The target is a DUF1330 domain-containing protein from Alphaproteobacteria. The binder, a 94-residue minibinder, uses two helices to cover a site made of a target helix and nearby strands and loops.

Target sequence: MAAYIIVDLDIKDAGTFERYRQEVPALIRKHGGEYLVRGGAVRVYEGAWQPKRVVLFRFPSMRAIDDFMNDPAYAELKALRHAIADTDLVAVEGV

Starting binder sequence: NELLNRPDKDLTPAQREELIREILNEAYQRLYDAAESQEEVDIADAYWDQVIKYMKGNKGKSVAEQHRAVLEILRGFRRHLAEHRRRMAALRRQ

All structures and outcomes described here are computational predictions, and none has been tested experimentally.

Initially, binder helix 1 meets target residues Ile11 through Ala14 and Arg53, while helix 2 meets target Ala14, Glu18, Arg21 and Arg38. Every substitution is made in the binder, and each trial is compared with the parent sequence, meaning the best design up to that point.

## Trial 1

Arg21 to Tyr with Tyr28 to Phe ranks far lower. In the parent sequence, binder Arg21 forms a salt bridge with target Asp13, and Tyr28 rests against target Ile11 and Ala14. The variant cannot be placed reliably, so contacts do not reveal which substitution is responsible.

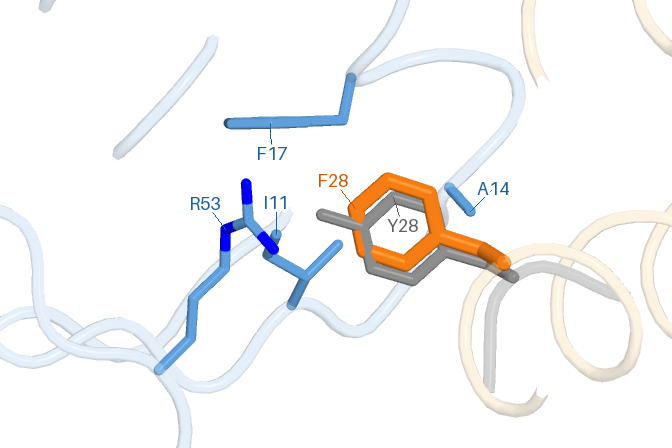
Tyr28 to Phe near target Ile11, Ala14, Phe17 and Arg53, with the old side chain gray, the new one orange and target residues blue. Each close-up shows one of several predicted models, with close polar atoms joined by dashes; the description keeps to bonds found in a majority of the models.

## Trial 2

Tyr32 to Glu with Glu36 to Val is a predicted loss. Glu32 turns a slight contact with target Arg53 into a salt bridge, while loop position 36 still only grazes target Ala41. The new charge pair apparently does not offset the cost of these changes.

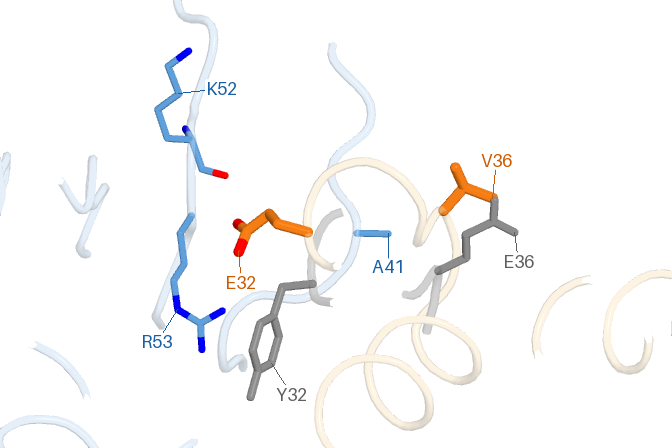
Tyr32 to Glu and Glu36 to Val, with target Ala41, Lys52 and Arg53.

## Trial 3

Val41 to Met ranks higher and enters the parent sequence. On helix 2, valine scarcely reaches target Arg38, Gly39 and Gly40. Methionine packs against the first two, and binder Glu36 settles against target Ala41. The longer, flexible side chain probably fills space beside the glycines.

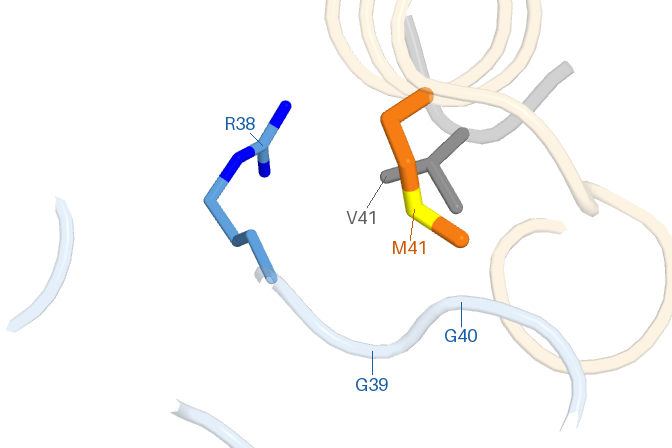
Val41 to Met beside target Arg38, Gly39 and Gly40.

## Trial 4

Asn25 to Trp with Trp48 to Tyr is predicted to be very harmful, and no dependable complex emerges. In the parent sequence, Asn25 hydrogen-bonds to the target backbone at Lys12 and Ala14, while Trp48 lies against target Ala14 and hydrogen-bonds to target Glu18. Disrupting either set could explain the result.

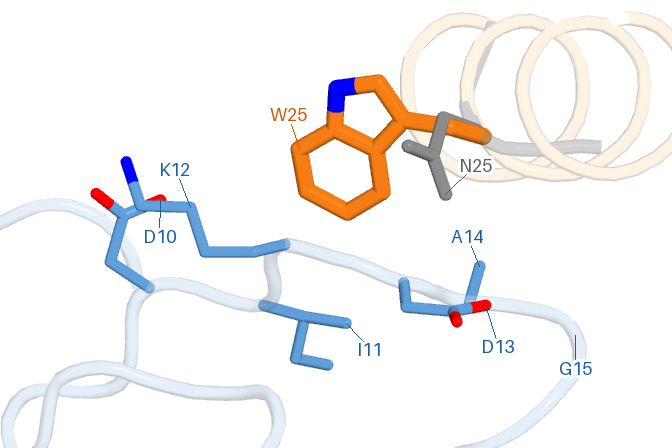
Asn25 to Trp, overlaid on the parent pose, near target Asp10 through Gly15.

## Trial 5

Glu36 to Lys with Gln38 to Glu ranks lower. Lys36 retains contact with target Ala41, binder Glu38 gains a salt bridge to target Arg38, and binder Tyr32 adds a backbone hydrogen bond to target Arg53. These contacts do not explain the decline.

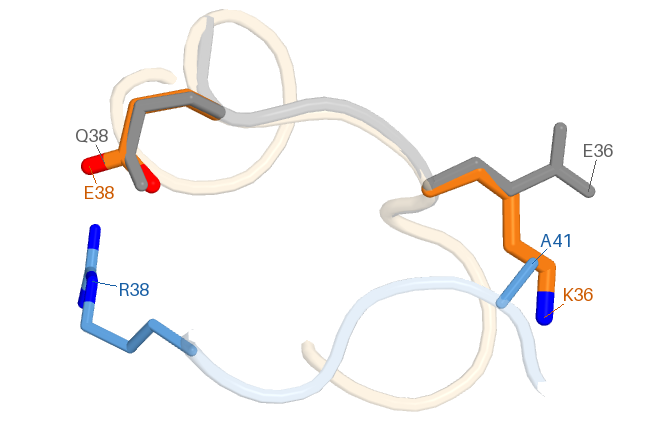
Glu36 to Lys and Gln38 to Glu, with target Arg38 and Ala41.

## Trial 6

Gln38 to His with Ile52 to Phe gives a predicted gain, and both are carried forward. His38 gives up a marginal contact with target Arg38, while Phe52 covers target Gly15 as well as the Glu18 that isoleucine reached. Target Ala41 trades packing with binder Glu36 for a backbone hydrogen bond with binder Ala35. A flat ring plausibly suits the exposed glycine, although neither substitution is isolated.

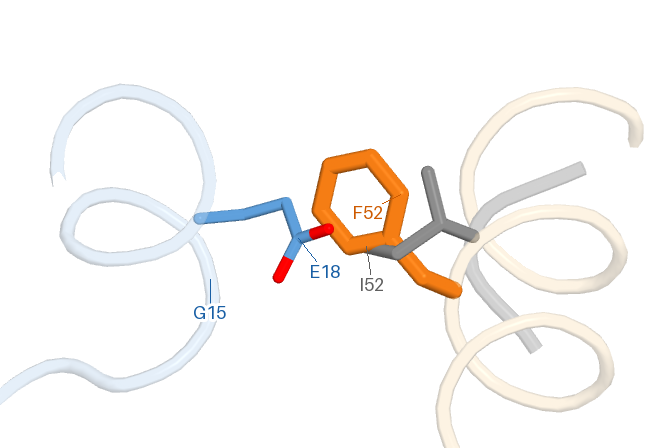
Ile52 to Phe beside target Gly15 and Glu18.

## Trial 7

Asn25 to Ile produces a large predicted loss, leaving the binder without a reliable placement. Isoleucine's side chain cannot reproduce the hydrogen bonds to the backbone of target Lys12 and Ala14, which suggests that they anchor helix 1.

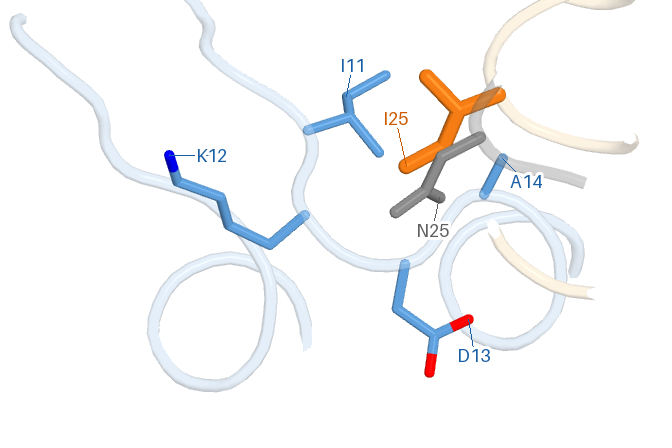
Asn25 to Ile near target Ile11 through Ala14.

## Trial 8

Phe52 to His ranks far lower. Histidine keeps contact with target Glu18 but loses Gly15, and target Ala41 reverts from its bond with binder Ala35 to packing with Glu36. The smaller, more polar ring seems a poor cover for this part of the target helix.

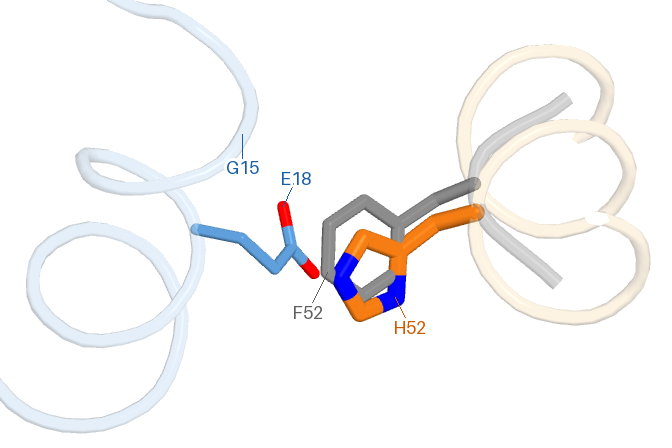
Phe52 to His beside target Gly15 and Glu18.

## Trial 9

Leu24 to Glu with Asn25 to Asp is predicted to be strongly harmful, and the binding geometry becomes uncertain. Leu24 only brushes target Ala14 and Gly15 in the parent sequence. Aspartate keeps the shape of Asn25 but lacks its hydrogen-bond donor, a likely problem against the target backbone, though Glu24 may contribute.

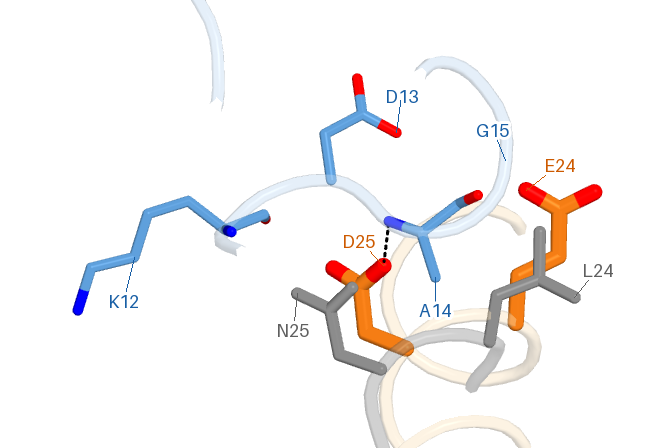
Leu24 to Glu and Asn25 to Asp near target Lys12 through Gly15.

## Trial 10

Met41 to Gln ranks lower. Packing against target Arg38 and Gly40 fades to slight contact, and binder Ala35 loses its bond to target Ala41. Because glutamine is similar in length, methionine's nonpolar character appears to matter alongside its reach.

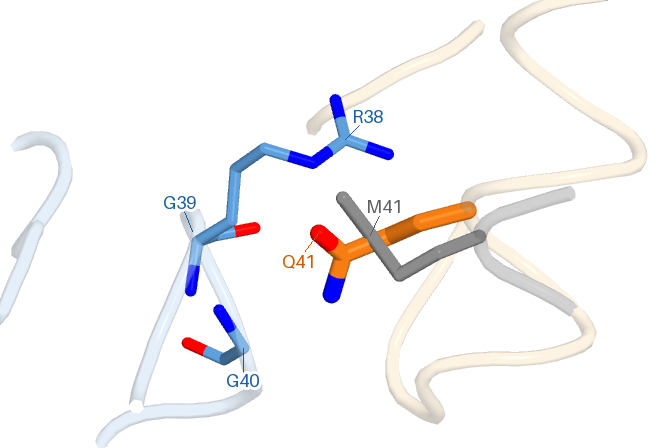
Met41 to Gln beside target Arg38, Gly39 and Gly40.

## Trial 11

Glu36 to Asp with Asp42 to Asn is a predicted loss. Asp36 sits more fully against target Ala41, which loses its backbone bond with binder Ala35. At position 42, a hydrogen bond replaces the salt bridge to target Arg38. The two substitutions' effects cannot be separated here.

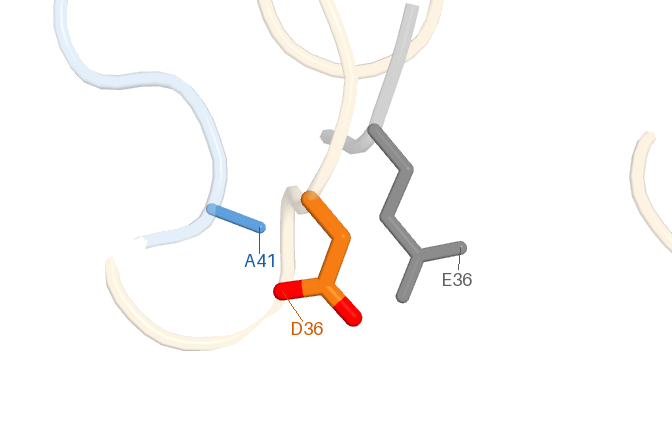
Glu36 to Asp beside target Ala41.

## Trial 12

Leu4 to Met with Gln29 to Asp is predicted to be helpful, and both join the parent sequence. Position 4 has no stable target contact before or after. On helix 1, Asp29 converts a glancing contact into a salt bridge with target Arg53, already paired with binder Asp33. This is the likelier source of the gain, though it is not tested alone.

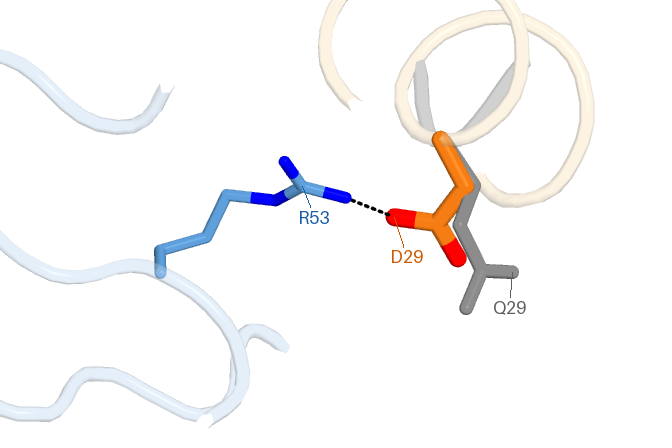
Gln29 to Asp beside target Arg53.

## Trial 13

Tyr28 to Ser with Asp33 to Asn ranks far lower. The small serine loses tyrosine's packing against target Ile11 and Ala14. Target Arg53 loses its salt bridges to binder positions 29 and 33, and target Ala41 its backbone bonds to binder Tyr32 and Ala35. Removing bulk and charge together seems to unseat this stretch of the binder.

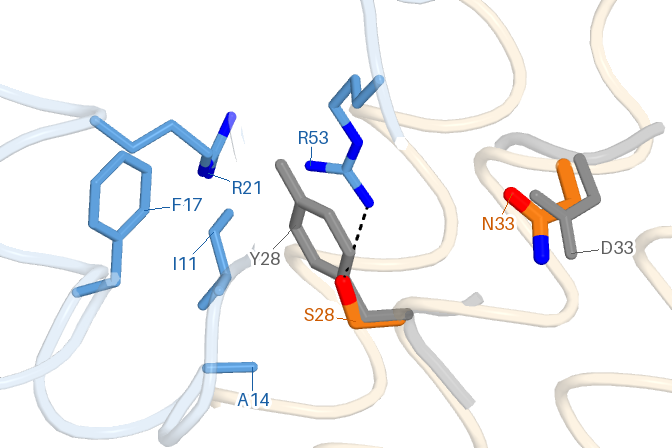
Tyr28 to Ser and Asp33 to Asn, with target Ile11, Ala14, Phe17, Arg21 and Arg53.

## Trial 14

Ala35 to Val is predicted to be harmless but brings no gain and is not kept. This loop residue preserves its backbone bond to target Ala41 and adds packing against target Gly40. Losses elsewhere may cancel the benefit, including binder Tyr32's bond to Ala41 and Met41's contact with Gly40.

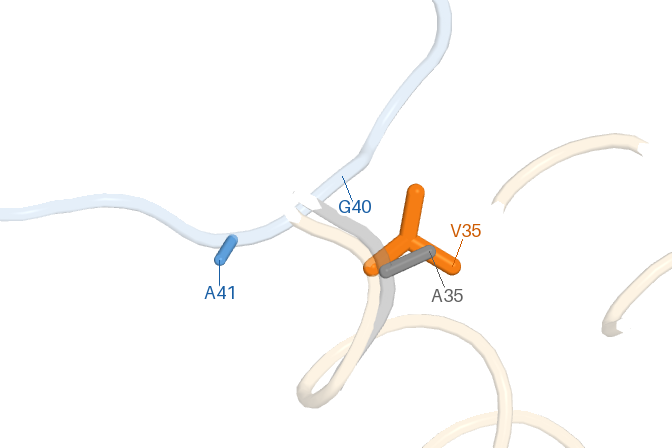
Ala35 to Val beside target Gly40 and Ala41.

## Trial 15

Arg21 to Lys with Asp33 to Glu gives a large predicted loss despite conserving both charges. Lys21 still contacts target Asp13, but Glu33 pairs with target Lys52 instead of Arg53, and the backbone bonds to target Ala41 disappear. Side-chain geometry appears to matter at one or both positions.

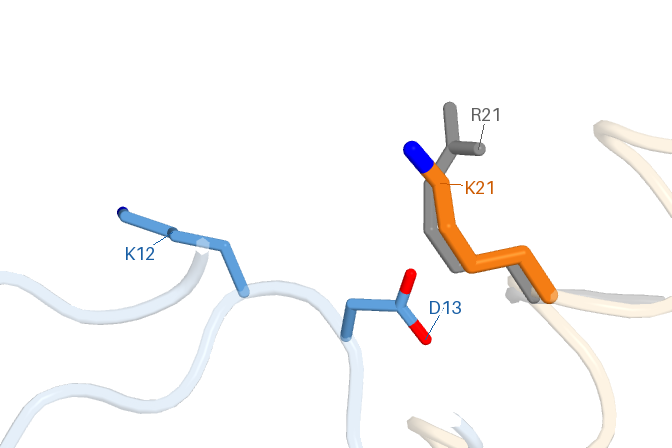
Binder Arg21 to Lys beside target Lys12 and Asp13.

## Trial 16

Asn25 to Trp with Trp48 to Ser ranks far lower, with no trustworthy docked arrangement. Tryptophan is probably too bulky where Asn25 meets the target backbone, and serine too short to replace Trp48 at target Ala14 and Glu18. As in trial 4, position 48's own contribution remains unresolved.

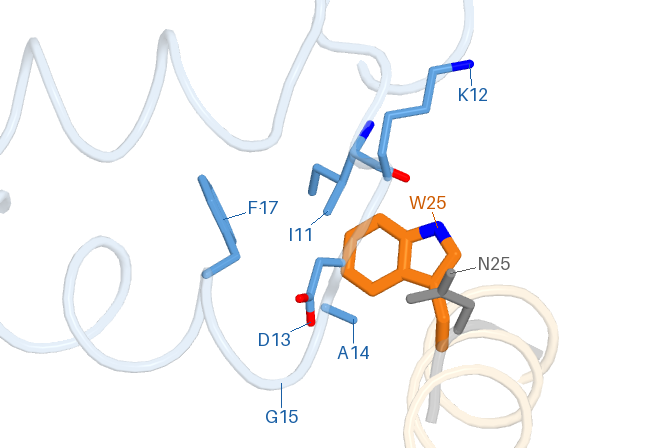
Asn25 to Trp, overlaid on the parent pose, near target Ile11 through Gly15 and Phe17.

## Trial 17

Asp42 to Pro leaves the ranking essentially unchanged and is not adopted. The salt bridge to target Arg38 disappears, as does binder Met41's packing against target Gly40. That bridge seems dispensable, perhaps because binder Asp45 also pairs with Arg38, and proline may be tolerated this early in helix 2.

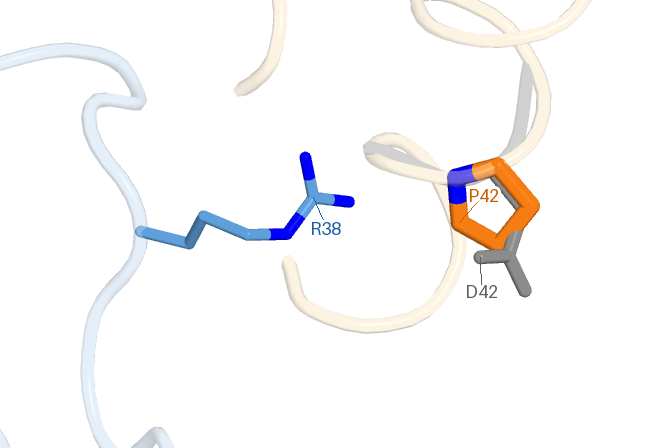
Asp42 to Pro beside target Arg38.

## Final design and target preferences

The best design comes from trial 12 and ranks far higher than the start, with a confidently predicted interface. It carries Leu4 to Met, Gln29 to Asp, Gln38 to His, Val41 to Met and Ile52 to Phe.

Final binder sequence: NELMNRPDKDLTPAQREELIREILNEAYDRLYDAAESHEEMDIADAYWDQVFKYMKGNKGKSVAEQHRAVLEILRGFRRHLAEHRRRMAALRRQ

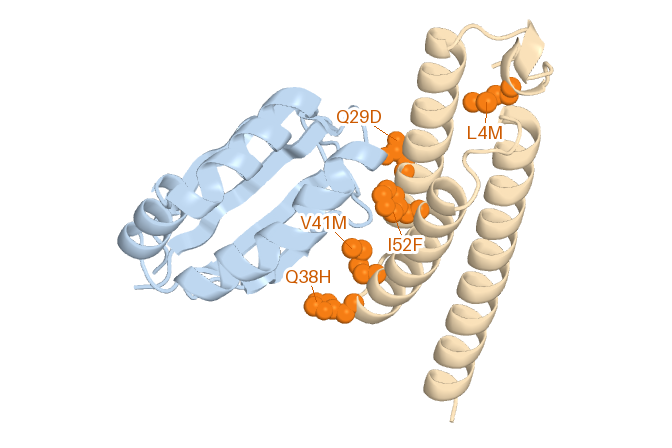
The final complex, with the target pale blue, the binder pale orange and side chains that differ from the start as orange spheres.

On binder helix 1, the predictions favor Asn25, whose amide bonds to the target backbone; every variant replacing it ranks far lower. Evidence from paired substitutions also supports keeping Arg21 by target Asp13, aromatic Tyr28 against target Ile11 and Ala14, and short acidic side chains at positions 29 and 33 facing target Arg53.

On helix 2, they favor a long nonpolar Met41 against target Arg38 and the adjoining glycines, and a hydrophobic ring at position 52 over target Gly15 and Glu18. Binder Trp48, Asp45 and Asp49 also line the modelled interface, the acids pairing with target Arg21, but none is tested alone.

The predictions disfavor polar replacements at positions 41 and 52, and changes that break the backbone bond between binder Ala35 and target Ala41. Salt bridges are best judged individually: variants adding them at binder positions 32 and 38 rank lower, while the one at position 42 can be lost without a predicted cost.